# Reading a minibinder's interface with a DUF2358 protein

The target is a DUF2358 domain-containing protein from Cyanophyceae, or possibly one domain of it. Its binding site spans helices, strand residues and loops, mixing aromatic side chains with positively charged ones.

Target sequence: MTKDITDIIDILKADYARFPKDQTLTIYSQDVYFEDPLNRFRGLDRYSRMISTLERFFSEIAMELIAIEQIDHIIHTRWTLRMKSPWPWRSPITIPGTSELTLNQDHLITHHRDRWDCSRWHMVKQFVGFISADP

Starting binder, 79 residues in three helices: MTREEFEKELDEIEKIMKEAAAILETDPEAAVEKYAEAFIRLANHEDFGFGIDFSKPENREKLKKELEAAADKYLKMLQ

All structures and binding effects here are computational predictions, not laboratory measurements. Each step makes swaps in the binder and is compared with the baseline, the best design so far.

## 1. E14D

Binder Glu14, in helix 1, forms a salt bridge with target Arg56 and touches Phe57. Predicted binding is essentially unchanged. Aspartate keeps both interactions, so a shorter acid seems sufficient. The baseline stays.

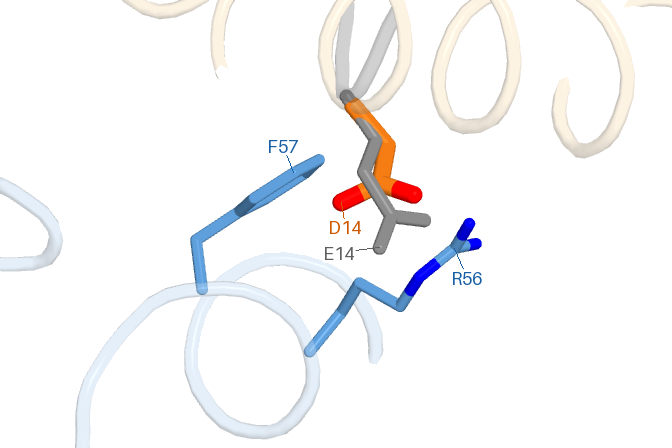
E14D beside target Arg56 and Phe57, with the old side chain gray, the new one orange and target residues blue. Throughout, dashed lines are the polar contacts of just the one model drawn; the discussion ignores those that don't recur across predictions.

## 2. F6W

Binder Phe6 rests against target Arg49 and Ser52. Predicted affinity holds level, and the swap is set aside. Tryptophan keeps only Arg49, while binder Arg3 trades its hydrogen bond to target Ser52 for a salt bridge with Asp45. Gains and losses may cancel.

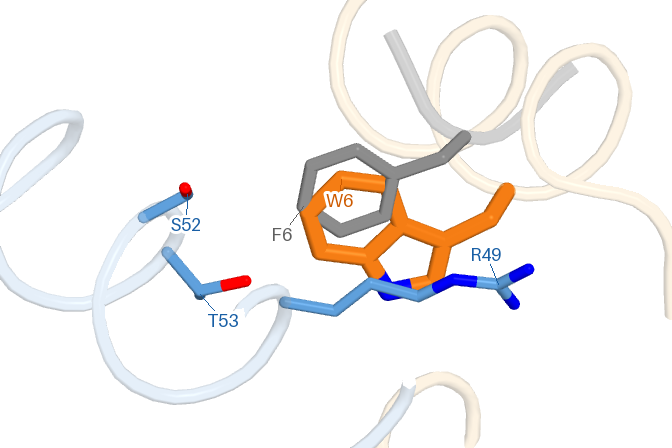
F6W near target Arg49, Ser52 and Thr53.

## 3. G51E+E66R

Binder Gly51, in a loop, grazes target Pro37 and Arg120, and Glu66, in helix 3, lies against target Lys125. Predicted binding stays about the same, as does the baseline. Glu51 meets target Arg120, and Arg66 adds target Val128, with no evident net benefit.

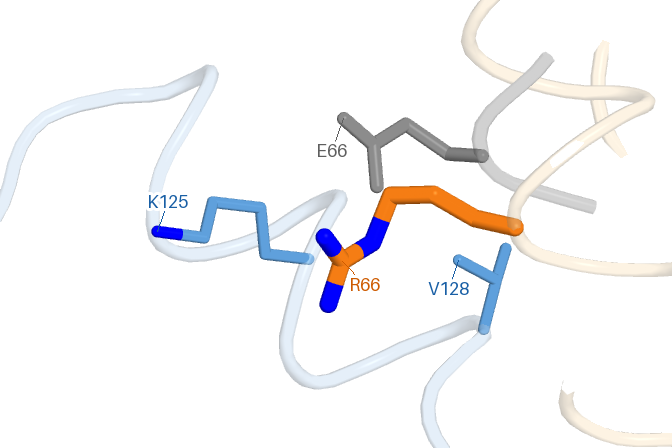
E66R with target Lys125 and Val128.

## 4. E66W+K73V+Y74L

In helix 3, Glu66 touches target Lys125, Lys73 touches target Phe130, and Tyr74 meets target Pro88, Trp89 and Phe130. Predicted binding is much weaker, and all three swaps are dropped. Trp66 spreads widely, reaching target Phe130, but binder positions 73, 74 and 77 all lose that ring. Losing tyrosine's broad face may matter, though no swap is isolated.

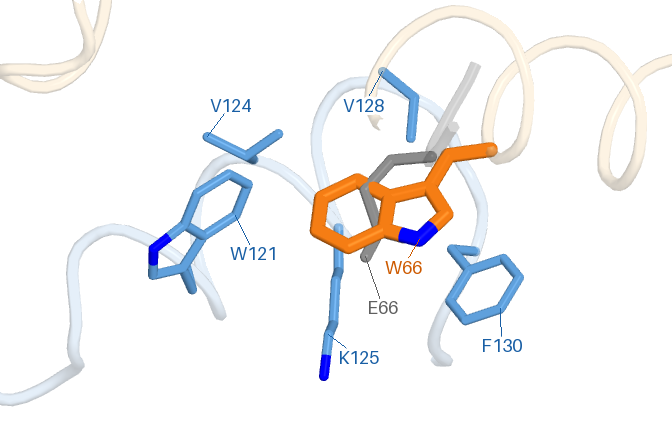
E66W among target Trp121, Val124, Lys125, Val128 and Phe130.

## 5. D11T+K62E+L67A

Binder Asp11 pairs with target Arg56, Lys62 leans on target Trp121, and Leu67 contacts target Trp89 and Val128. Predicted affinity decreases, so the baseline stands. Thr11 offers a hydrogen bond in place of the salt bridge, Glu62 retains its partner, and Ala67 touches only target Trp87. Binder Met17, Tyr35 and Phe39 each lose a tryptophan contact, suggesting looser hydrophobic packing.

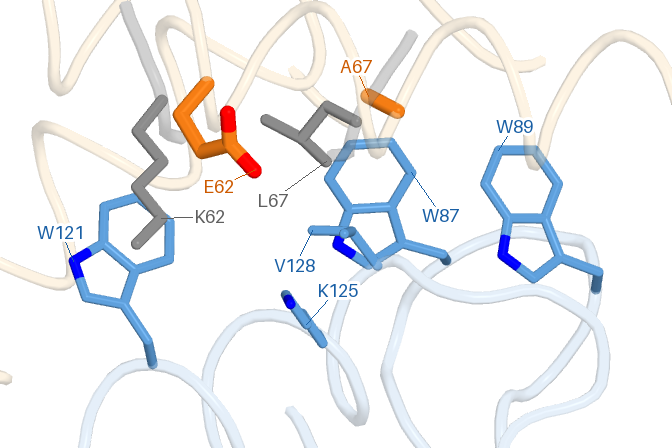
L67A and K62E with target Trp87, Trp89, Trp121, Lys125 and Val128.

## 6. F50W

Binder loop residue Phe50 only brushes target Pro37 and Arg120. There is no appreciable change in predicted binding, and the swap is not kept. Tryptophan lies along target Pro37 through Arg40 and hydrogen-bonds to the Asn39 backbone. More contact does not automatically mean a better design.

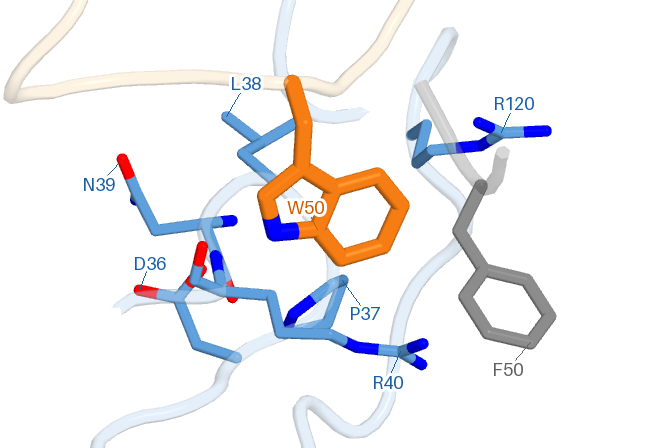
F50W near target Asp36 through Arg40 and Arg120, with the old binder overlaid on the new pose.

## 7. F6W+D47E+K62R

Binder Phe6 contacts target Arg49 and Ser52, Asp47 skims target Arg40, and Lys62 sits against target Trp121. Predicted binding is improved, making this the new baseline. Trp6 and Arg62 keep those partners, Glu47 has no stable one, and binder Arg3 again switches to target Asp45. Arginine's flat, charged tip may suit the tryptophan ring. F6W alone was neutral, so the other swaps or the combination probably account for the gain.

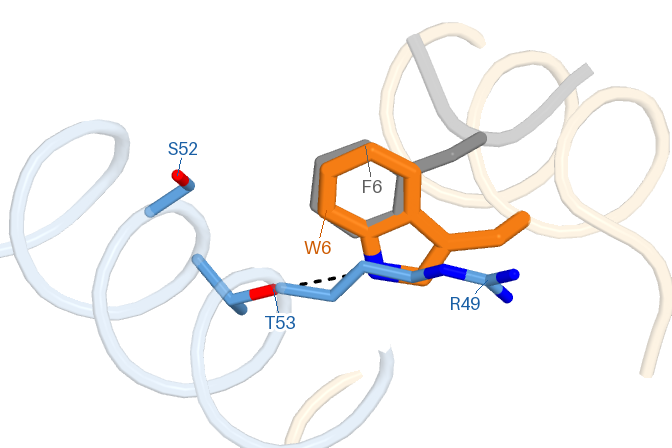
F6W beside target Arg49, Ser52 and Thr53.

## 8. F39R+F50W+L67V

Binder Phe39, in helix 2, nestles among target Trp87, Val124, Phe127 and Val128. Phe50 now touches target Leu38 and Arg120, and Leu67 target Trp89 and Val128. Predicted affinity falls sharply, and the set is discarded. Arg39 retains only Phe127, Val67 only Val128, and Trp50 meets target Pro37 and makes a backbone hydrogen bond with Arg120. A charge in a hydrophobic patch is a likely cost, perhaps compounded by shrinking Leu67.

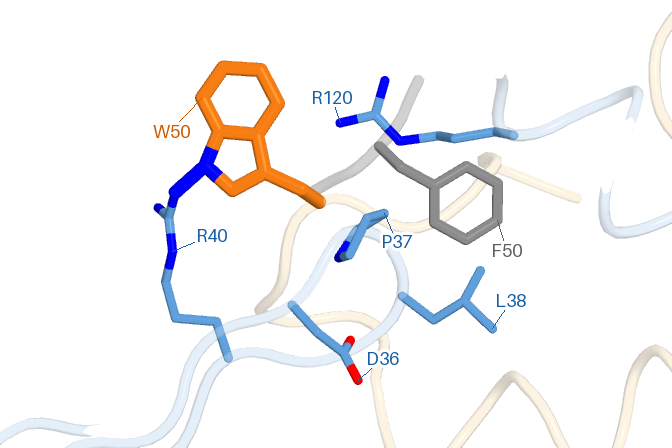
F50W with target Asp36, Pro37, Leu38, Arg40 and Arg120.

## 9. E46P

Binder Glu46, in the loop, makes a salt bridge with target Arg46. With proline, predicted binding is weaker, so glutamate stays. Pro46 makes no lasting target contact. The lost charge pair is the simplest explanation, although proline may also constrain the loop.

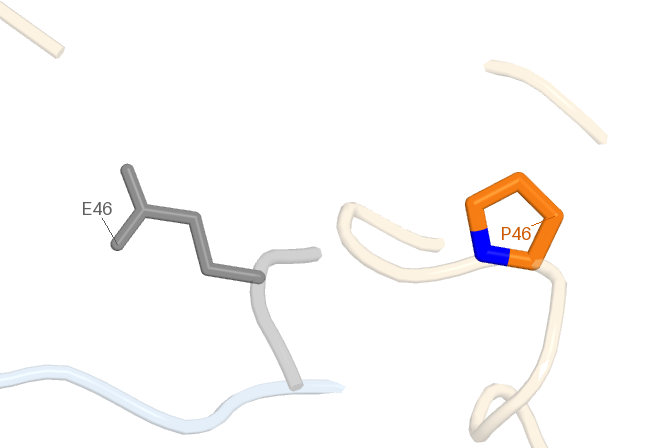
E46P, with the old binder overlaid on the new pose and no target residue close enough to draw.

## 10. Y35V

Binder Tyr35, in helix 2, lies against target Trp87, Pro88 and Trp89. This single swap greatly reduces predicted binding and is rejected. Valine still touches both tryptophans but misses Pro88, which binder Ala21 picks up. A small branched side chain probably cannot replace the broad ring against this loop.

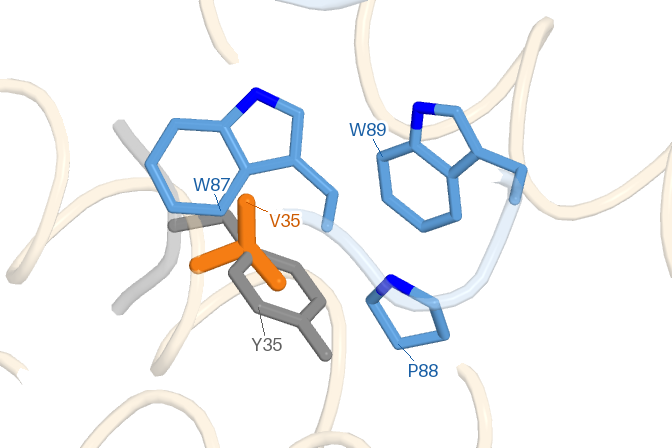
Y35V against target Trp87, Pro88 and Trp89.

## 11. A43M+A70P

Binder Ala43 has no regular target partner, while Ala70 sits against target Trp89 and Gly129. Predicted affinity decreases, and neither swap is retained. Met43 reaches target Leu38 and Phe127, and Pro70 keeps alanine's partners, so the contacts do not explain the loss. Proline may strain helix 3.

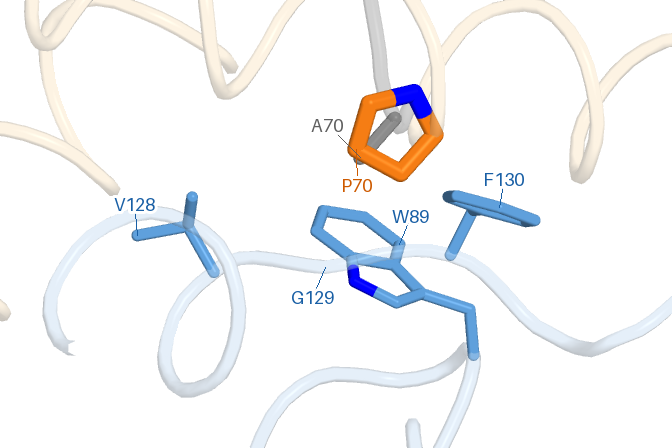
A70P near target Trp89, Val128, Gly129 and Phe130.

## 12. F39L+M77F

Binder Phe39 contacts target Trp87, Val124, Phe127 and Val128, whereas Met77 makes no consistent contact in this baseline. The pair weakens predicted binding and is left behind. Leu39 holds only Trp87, and Phe77 finds no partner. Leucine, though hydrophobic, probably underfills the space.

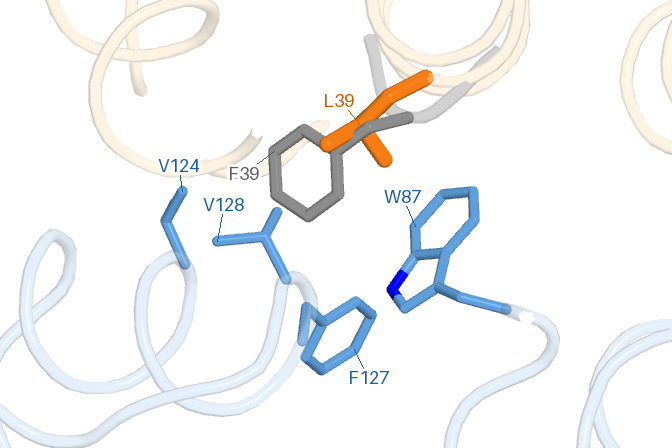
F39L with target Trp87, Val124, Phe127 and Val128.

## 13. A21S+K73V

Binder Ala21 has no persistent target contact, and Lys73 touches target Phe130. Predicted affinity increases, and both swaps join the baseline. Ser21 grazes target Pro88, Val73 keeps Phe130, and binder Glu47 and Phe48 gain target Phe41 and Met50, respectively. Valine may suit the ring when Tyr74 is present, unlike in step 4, but neither swap can be credited alone.

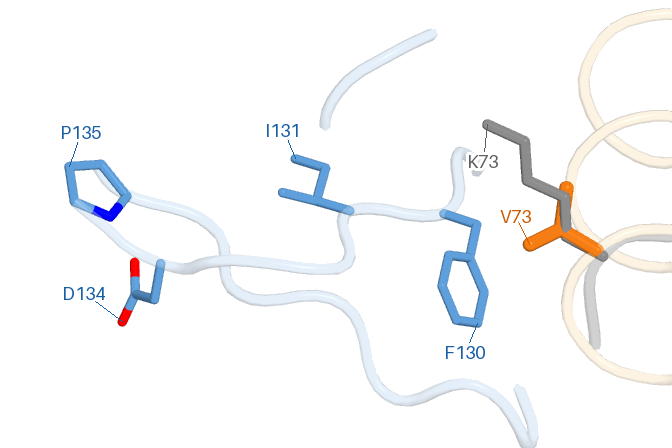
K73V near target Phe130, Ile131, Asp134 and Pro135.

## 14. F48Y+R62M

Binder Phe48 rests on target Met50 and Thr53, and Arg62 on target Trp121. Predicted binding is reduced, so the baseline is kept. Met62 still meets Trp121, but Tyr48 shifts to target Arg40. Binder Glu47 loses target Phe41, and binder Gly49 its backbone hydrogen bond to target Asn39. The added hydroxyl may displace the loop, and losing Arg62 could also contribute.

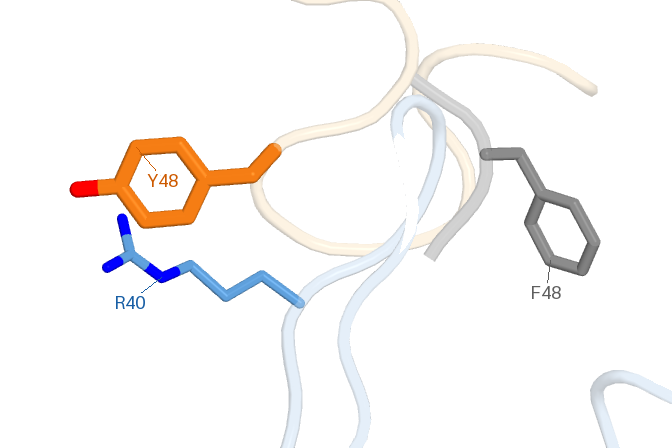
F48Y near target Arg40, with the old binder overlaid on the new pose.

## 15. M17I

Binder Met17, in helix 1, touches target Phe57, Pro86 and Trp87. Predicted binding is stronger, and Ile17 is carried forward. Its partners are identical, so they alone do not explain the gain. The stiffer, branched side chain may fit these rings more snugly.

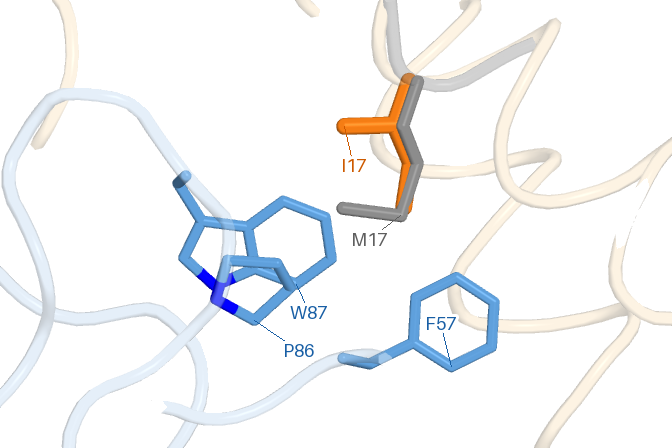
M17I among target Phe57, Pro86 and Trp87.

## 16. I17N+S21K+A71W

Binder Ile17 contacts target Phe57, Pro86 and Trp87, Ser21 brushes target Pro88, and Ala71 meets target Trp89. Predicted affinity drops steeply, leaving the baseline in place. Lys21 lies against Pro88 and Trp71 against Trp89, but Asn17 only skims Phe57 and Trp87. A polar amide probably suits this greasy spot poorly, though the two bulkier residues may share the cost.

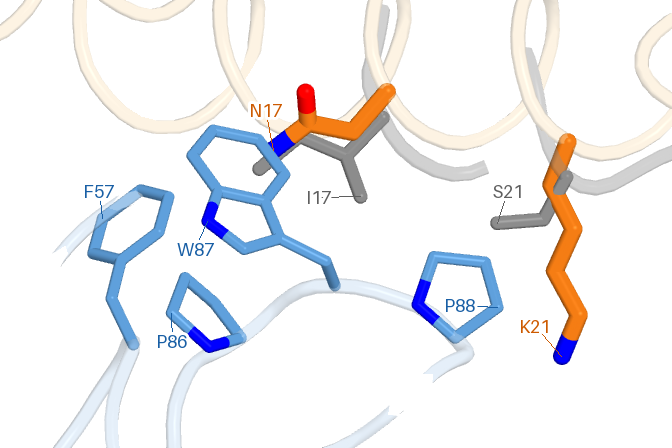
I17N and S21K with target Phe57, Pro86, Trp87 and Pro88.

## 17. F39T

In this baseline, binder Phe39 contacts target Trp87, Val124 and Val128. Predicted binding is far weaker with threonine, and the swap is declined. Thr39 touches only target Phe127, and binder Glu7 loses its salt bridge to target Arg56. This isolated swap supports the inference from arginine and leucine that the position needs a large hydrophobic ring.

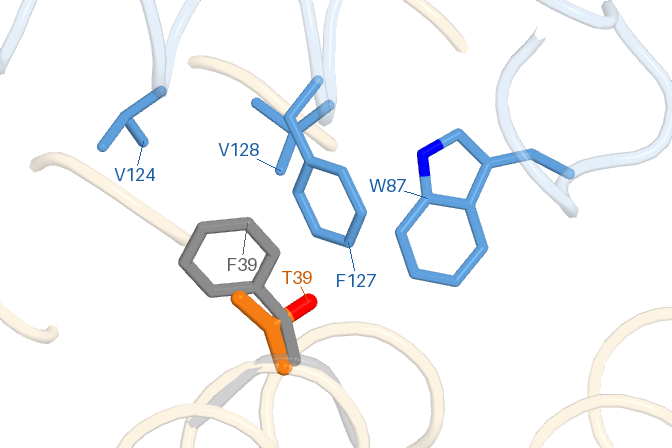
F39T near target Trp87, Val124, Phe127 and Val128.

## What this target wants

The best design comes from step 15 and carries F6W+M17I+A21S+D47E+K62R+K73V. Its predicted binding is much stronger than the starting binder's, and its interface is modelled with confidence.

Final sequence: MTREEWEKELDEIEKIIKEASAILETDPEAAVEKYAEAFIRLANHEEFGFGIDFSKPENRERLKKELEAAADVYLKMLQ

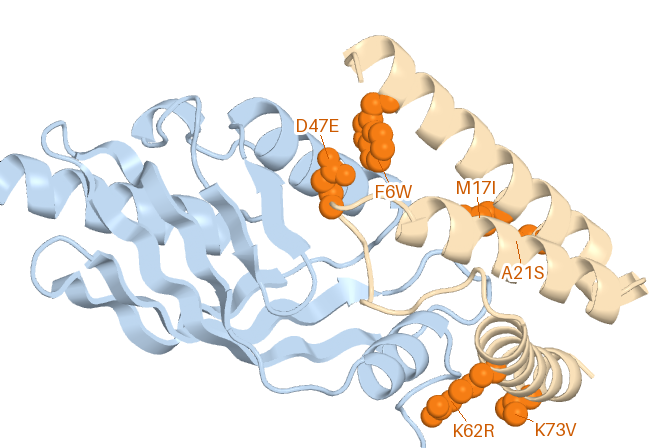
The final complex, with the target pale blue, the binder pale orange and side chains that differ from the start as orange spheres.

The predictions favor a hydrophobic center built around target Phe57, the Pro86 to Trp89 loop, Val124 and Val128. Binder Tyr35 and Phe39 have the clearest support as large aromatics, and isoleucine is preferred over methionine at 17. Leu67 and Tyr74 also look worth keeping, though they were only changed alongside other residues.

Around that center, the modelled interface pairs binder acids with target arginines: Glu7, Asp11 and Glu14 with Arg56, Glu46 with Arg46, and Glu47 with Arg49. Aspartate serves equally at 14. Binder Phe48, Arg62 and Val73 cover target Met50, Trp121 and Phe130, respectively, with less certain individual contributions.

The predictions argue against shrinking the central aromatics, putting polar or charged groups at binder positions 17 and 39, and introducing proline at 46 or, more tentatively, 70. Extra bulk alone, as at 6 or 50, brings no predicted gain.